# Fitting a minibinder to the loops of a blue copper protein

The binder covers a patch of loops on a blue (type 1) copper domain-containing protein from Halobacteria. Here tyrosine and proline rings lie near a glycine, a glutamine and charged side chains of both signs.

Target sequence: MTEVASGPEGRLRFDPETIEISTGTTVRWIAESPGHNVTSKPGASEKCENPEGADPFASYDGDEHYTVMEEGATFEHTFDVAGEYVYVCAPHEGQGMVGEITVTE

Starting binder, a helical protein of 82 residues: SNKRSSRLMRRVRKLVEKQKEEKLRELEEEGLANEESVENAERWAEEIVDKVEEGDEKIAIKMFRAFFGEEPVEEFIEVLAQ

The two are predicted to dock like this:
């Protein structure tokens, strides 16, 4: 289990911003301040990237990209497809709230 | 009615513009102001106003809270309730 903080100390960032994990690793995001989500969906931002064969992941269903986590909530995703992922907090991607995950076999 | 809707939308636009300008000032103070962050703030502000105009007030509240925060959203809710 690898943990990533969303909005630690109220900052508009993921911490760590970049992680490297192996396939089968579960990442858990913890909303440490309000107003954040986790999404690699292409419709949320042009910055989002998913490897071929990987479905996008998000802390919300559908295309309502403004849907945010309650403070203290968690979102988990298990990465089974190797490659480079780029995800964002959709409300704050314009302020640089972007994360990167490298998944290796 | 047209009268209530026009007054409501005027108050909504004023409040959203106030919060957008405050967000832009914060971005400048943090060194994060650029074309992308300004366009992002303008897009969110416009979408919030559009959602209220379309009658989607619950969605507008969610968007306002997400982008501008918990404290400012209380005033927004009060404006919508008038």
């Amino acid at each position: 289990m690898t943990e990533v903080a969303s909005g630690p100390e109220g900052r508009l960032r993921f911490d760590p911003e970049t992680i490297e994990i192996s396939t089968g690793t579960t990442v858990r995001w913890i909303a440490e301040s309000p107003g954040h989500n986790v999404t690699s969906k292409p419709g949320a931002s042009e910055k989002c990237e998913n490897p071929e064969g990987a479905d996008p992941f998000a802390s919300y269903d559908g295309d309502e990209h403004y849907t945010v986590m309650e403070e203290g909530a968690t979102f988990e995703h298990t990465f089974d497809v190797a490659g480079e992922y780029v995800y964002v907090c959709a409300p704050h991607e314009g302020q640089g709230m972007v994360g990167e995950i490298t998944v290796t076999e | 009615s047209n009268k209530r809707s026009s007054r409501l939308m005027r108050r909504v636009r004023k409040l959203v513009e106030k919060q957008k300008e405050e967000k832009l000032r914060e971005l400048e103070e943090e060194g994060l102001a650029n074309e992308e962050s300004v366009e992002n703030a303008e897009r969110w502000a416009e979408e919030i106003v559009d959602k209220v105009e379309e009658g989607d007030e619950k969605i507008a509240i969610k968007m306002f809270r997400a982008f501008f925060g918990e404290e400012p959203v209380e005033e927004f809710i009060e404006v919508l309730a008038q």

Every structure and change in binding described here comes from computer prediction, with nothing measured in a lab. Each round mutates the best binder so far, called the baseline.

## Round 1

What does L32->K/M63->V do, given that binder L32 grazes target Q95 and binder M63 rests on target Y66?

The pair is predicted to improve binding and enters the baseline. K32 brushes target L12, V63 stays on the tyrosine, and binder S37 gains a backbone-to-backbone hydrogen bond with target G94. The shorter valine may let the binder settle closer, though neither mutation is tested alone.

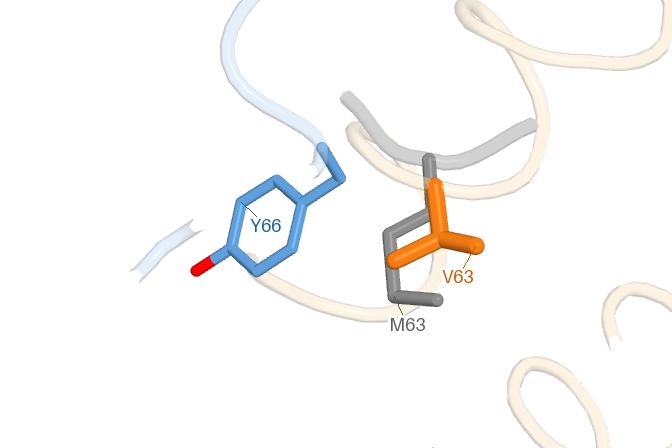
M63->V beside target Y66, with the old side chain gray, the new one orange and the target blue. Only one of the repeated predictions is pictured each time, with dashes for its possible hydrogen bonds; a bond that most other predictions lack is treated as absent in the text.

## Round 2

Binder E36 pairs with target K47, binder N40 hydrogen-bonds to target Q95, and both touch target G94. How does K3->H/E36->D/N40->S/K58->E fare, with its other two sites off the interface?

Predicted affinity rises, and all four are kept. D36 retains the salt bridge, still near negative target E93, while S40 only skims target E93, G94 and Q95. Smaller side chains may suit this loop, even at the cost of a hydrogen bond.

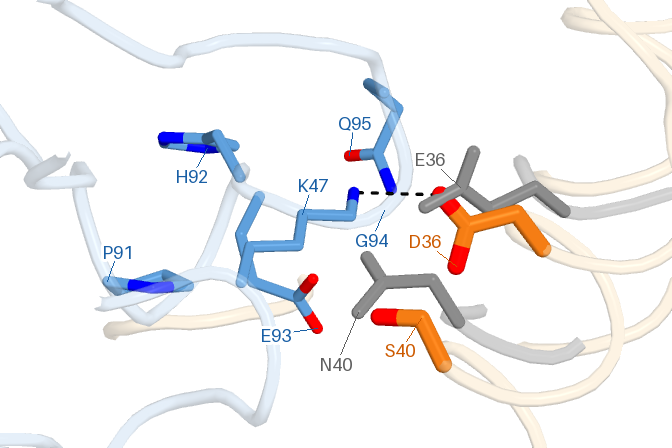
E36->D and N40->S near target K47, E93, G94 and Q95.

## Round 3

What follows from A33->L/V52->A/E74->K, at three positions without lasting target contact?

The variant is expected to be a stronger binder and becomes the baseline. The new residues also stay off the target, so contacts do not explain the gain.

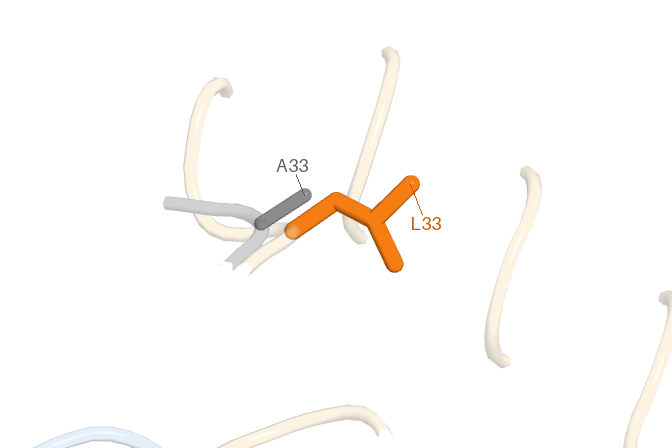
A33->L, with no target residue near enough to draw.

## Round 4

Binder K23 grazes target Q95, binder S40 skims target E93 and G94, and binder V63 leans on target Y66. What happens with K23->N/S40->D/V63->L?

Predicted affinity falls sharply, and the baseline stands. No reliable binding arrangement emerges. Aspartate at 40 could be repelled by target E93, but the other mutations may share the blame.

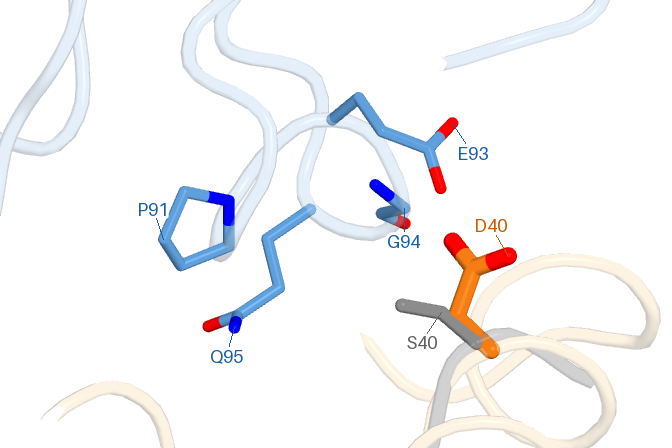
S40->D overlaid on the baseline pose, near target P91, E93, G94 and Q95.

## Round 5

Binder D36 and R43 form salt bridges with target K47 and E93 respectively, while binder A52 and E54 lack steady contacts. What is the effect of D36->E/R43->K/A52->V/E54->D?

The set is predicted to diminish binding greatly and is dropped. Both bridges survive, but binder W44 loses target A90 and binder A66 loses target Y66. Side chains of equal charge but different shape may shift the neighboring packing.

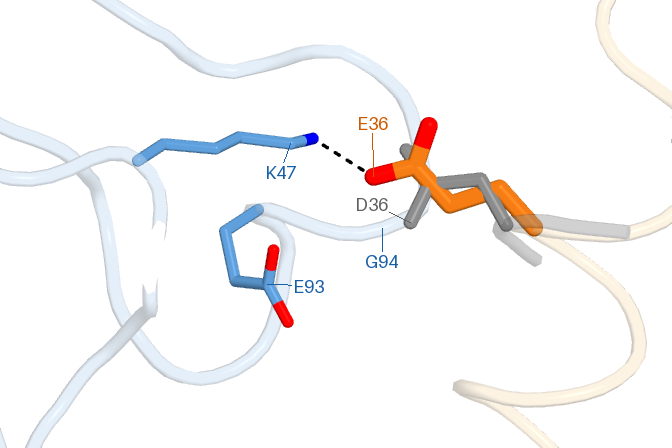
D36->E beside target K47, E93 and G94.

## Round 6

How does L27->I/R43->E/I59->L/A66->G turn out? In order, the old residues contact target Q95, E93, Y66, and both Y66 and P91.

This variant is expected to be a far weaker binder and is set aside. It cannot be placed on the target with confidence. One plausible cause among the four is the charge reversal at 43, which would set a glutamate against target E93.

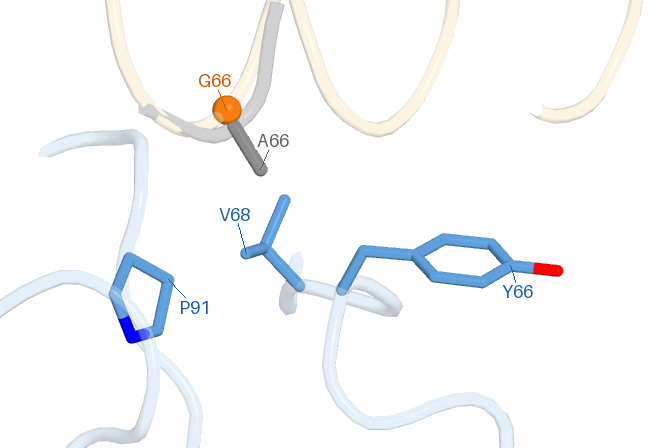
A66->G overlaid on the baseline pose, near target Y66, V68 and P91.

## Round 7

Binder I59, in the third helix, lies against target Y66. What does I59->V do on its own?

It is predicted to impair binding, so isoleucine stays. V59 still reaches the tyrosine, but with one carbon fewer it may cover the ring less well in this baseline.

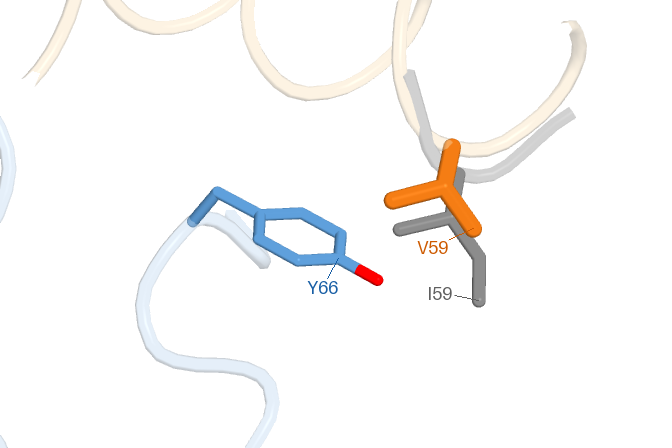
I59->V next to target Y66.

## Round 8

What comes of N34->D/I59->R, which alters a loop residue off the interface and the same contact with target Y66?

Predicted affinity falls steeply, and neither mutation is kept. D34 brushes target G94, while R59 exchanges the tyrosine for a salt bridge with target E64. The new charge pair probably fails to repay the lost nonpolar packing, although D34 may also contribute.

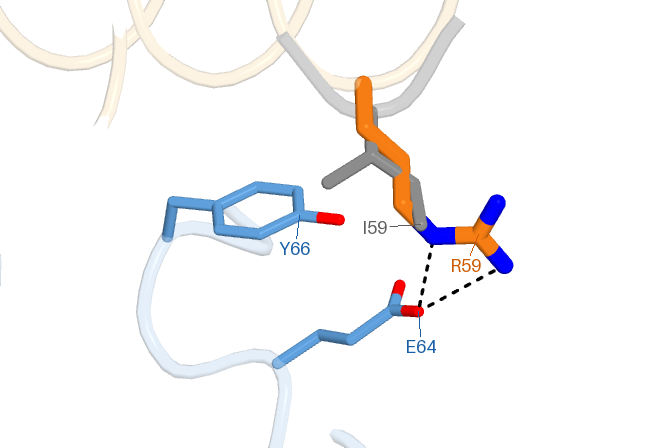
I59->R with target E64 and Y66.

## Round 9

Binder D36, in the second helix, bridges to target K47 but also sits near the like charge of target E93. Which way does D36->L tip the balance?

It is predicted to impair binding severely, and D36 remains. The variant has no dependable docked position. Since leucine is similar in size but nonpolar, the attraction to K47 likely matters more than any repulsion from E93.

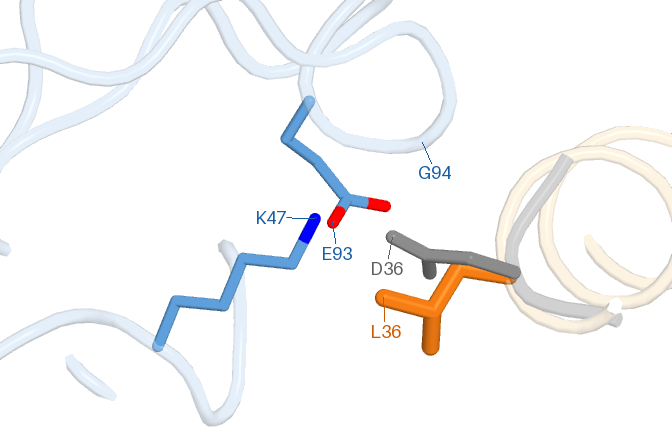
D36->L overlaid on the baseline pose, near target K47, E93 and G94.

## Round 10

Binder F67 makes light contact with target P91 and Q95. What does F67->K bring?

A much weaker binder is expected, so the baseline is unchanged. The modelled complex becomes uncertain. Despite its light contact, the phenyl ring may support the binder's own packing or shelter a nonpolar spot where a charge is costly.

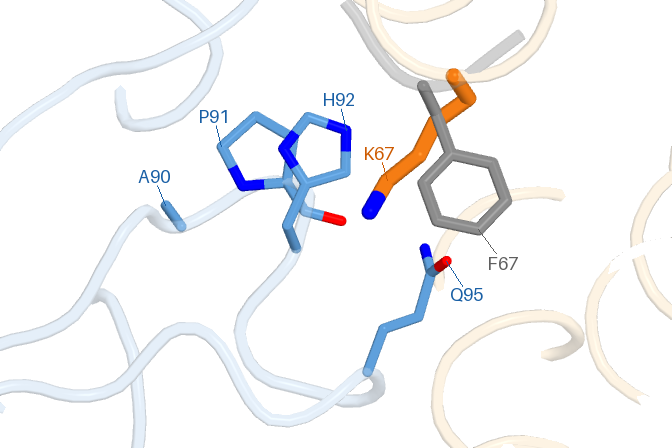
F67->K overlaid on the baseline pose, near target A90, P91, H92 and Q95.

## Round 11

How does E21->R/L27->I/S37->G/I59->V compare? Binder E21 has no steady partner, while the other three meet target Q95, G94 (lightly) and Y66 respectively.

The combination is predicted to diminish binding markedly and is discarded. I27 and V59 keep their partners, R21 has none, and G37 forms a backbone hydrogen bond with target G94. These contacts leave the loss unexplained, though glycine may loosen the second helix, adding to the cost of V59 in round 7.

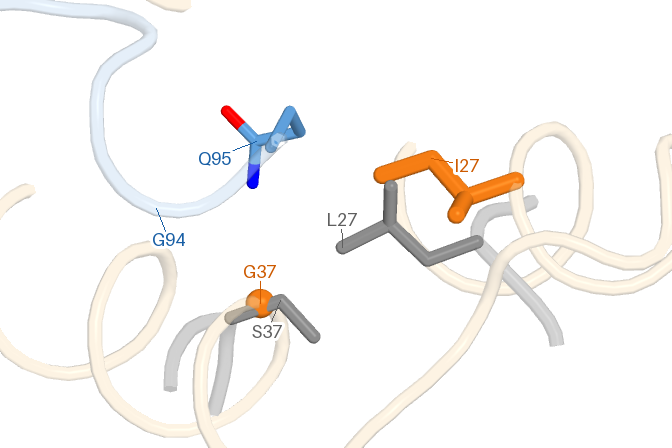
S37->G and L27->I beside target G94 and Q95.

## Round 12

Binder W44, V63 and A66 together cover target Y66, A90 and P91, with binder F67 grazing target P91 and Q95. What results from W44->I/V63->A/A66->Y/F67->V?

Predicted affinity falls a long way, and the baseline holds. No trustworthy placement is found. Shrinking three nonpolar side chains while enlarging a fourth probably spoils the fit around the target's rings.

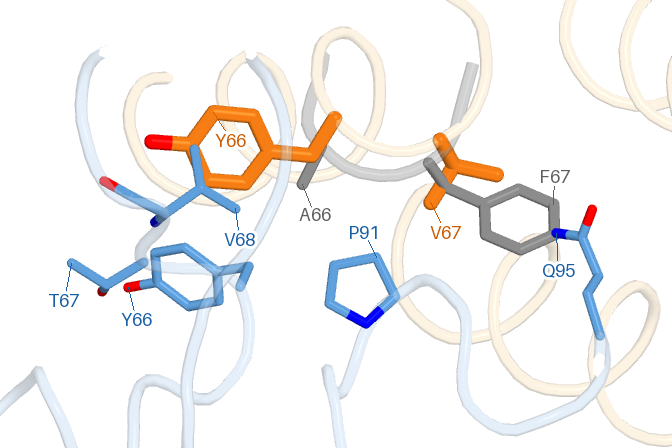
A66->Y and F67->V overlaid on the baseline pose, near target Y66, V68, P91 and Q95.

## Round 13

Binder L27, in the first helix, rests against target Q95. What does L27->I do alone?

The mutation is predicted to boost binding and is carried forward. I27 touches the same glutamine, so its different branching may simply fit better. Its presence in rounds 6 and 11 shows how a losing combination can conceal a useful mutation.

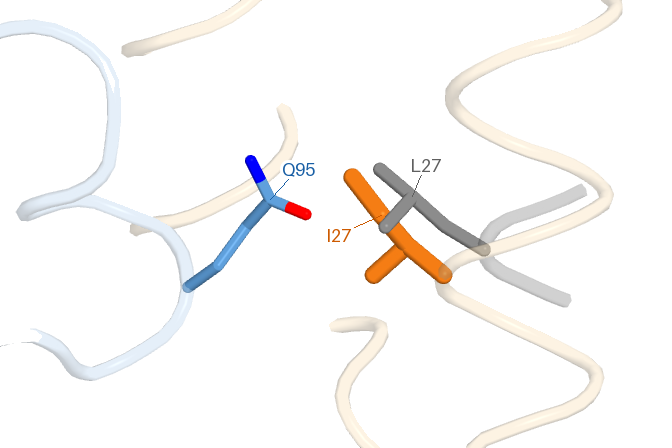
L27->I next to target Q95.

## Round 14

Binder S40 skims target E93 and G94, binder W44 spans target Y66, A90 and P91, and binder A66 meets that same tyrosine. What about S40->R/W44->M/A66->S?

The trio is predicted to impair binding heavily and is not adopted. How it would dock is unclear. Methionine lacks tryptophan's broad flat face, a likely cost, but a bulky R40 or polar S66 could also interfere.

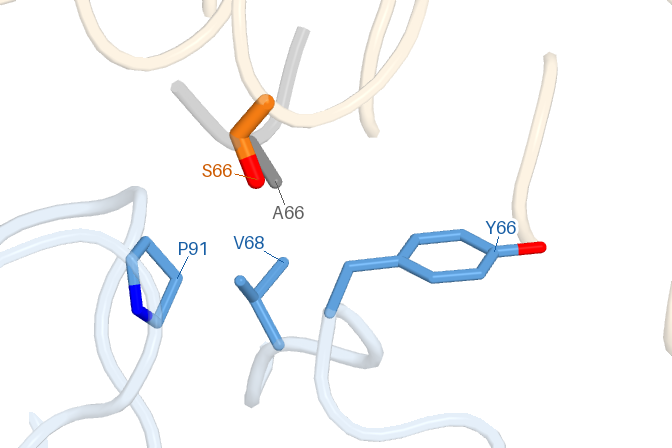
A66->S with target Y66, V68 and P91.

## Round 15

Where does I27->L/S40->T/A66->Y lead? In order, the old residues touch target Q95, the E93 and G94 pair (faintly), and Y66.

The result is expected to be a much weaker binder, leaving the baseline in place. No convincing complex is modelled. Leucine undoes the gain of round 13, and a tyrosine at binder position 66 probably crowds a space suited to alanine.

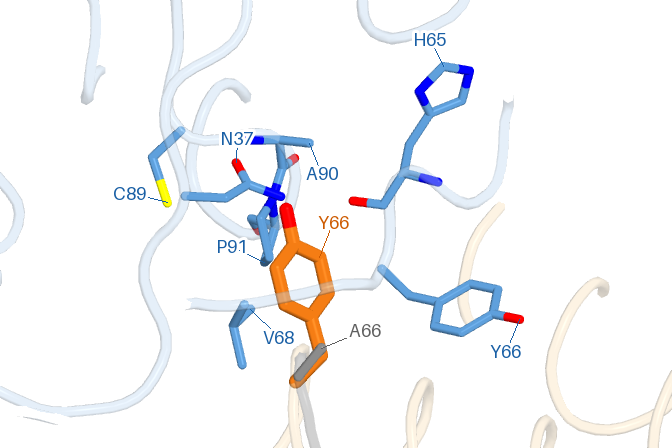
A66->Y overlaid on the baseline pose, near target H65, Y66, V68, A90 and P91.

## Round 16

Binder I27, D36 and A66 engage target Q95, K47 and Y66 respectively. What is the outcome of I27->D/D36->A/A66->G?

Predicted affinity falls drastically, and all three are rejected. The binder's position is left in doubt. Alanine cannot form the salt bridge, echoing round 9, while a charge at 27 and a flexible glycine at 66 may erode packing further.

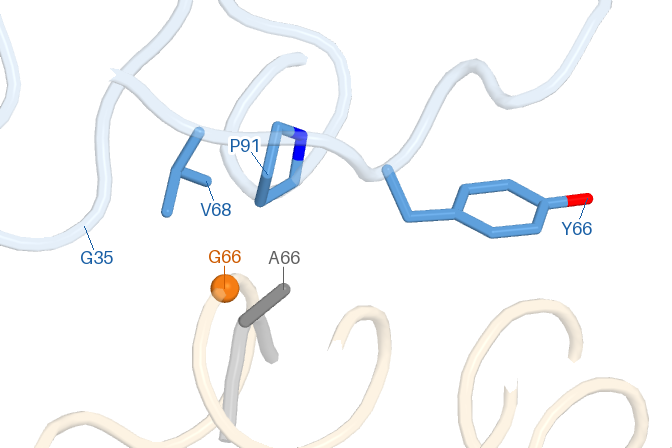
A66->G with target G35, Y66, V68 and P91.

## Round 17

Binder I48 has no lasting target contact, and binder I59 sits on target Y66. What does I48->A/I59->V produce?

The pair is predicted to improve binding and joins the baseline. V59 stays on the tyrosine, A48 remains off the target, and binder F67 loses its contact with target P91. Contacts do not account for the gain. Because valine alone lost ground in round 7, A48 or the I27 acquired since may change how the helices settle around it.

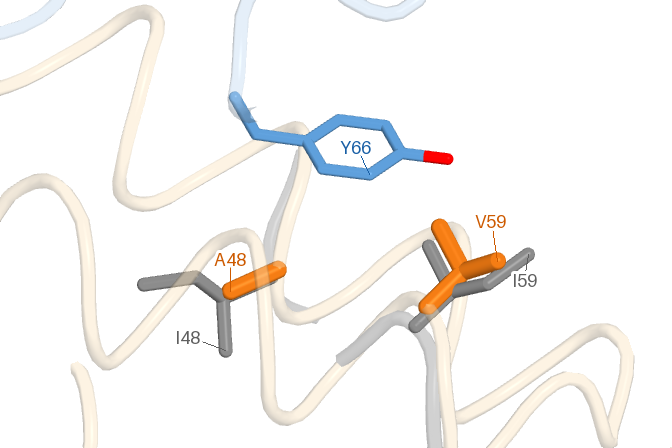
I59->V and I48->A, shown with target Y66.

## What this target wants

The design from round 17 is the best overall, with predicted binding far stronger than at the start.

Final sequence: SNHRSSRLMRRVRKLVEKQKEEKLREIEEEGKLNEDSVESAERWAEEAVDKAEEGDEEVAIKVFRAFFGEEPVKEFIEVLAQ

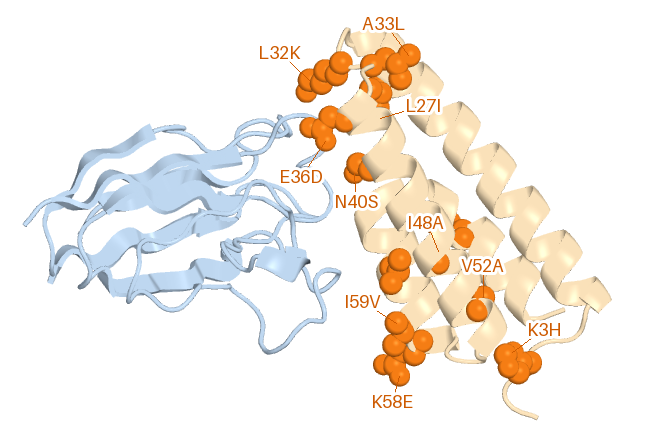
The whole final complex, with the target pale blue, the binder pale orange and side chains that differ from the start as orange spheres.

The predictions favor a closely fitted, largely nonpolar cover for target Y66, A90 and P91. Binder W44 spans all three with its broad ring. Binder V59, V63 and K62 surround the tyrosine, and the small binder A66 fits against both tyrosine and proline. Position 59 suits a branched nonpolar residue, whose best size may depend on the rest of the binder.

Beside this patch, they favor two salt bridges, binder D36 to target K47 and binder R43 to target E93, with isoleucine at binder position 27 against target Q95. A small serine at binder position 40 is compatible with the loop around target G94.

The clearest predicted hazards are a nonpolar replacement for binder D36 and a lysine in place of binder F67. Replacing binder R43, W44 or A66, enlarging S40, or putting a charge at 59 also looks unfavorable, although that evidence comes only from combined mutations.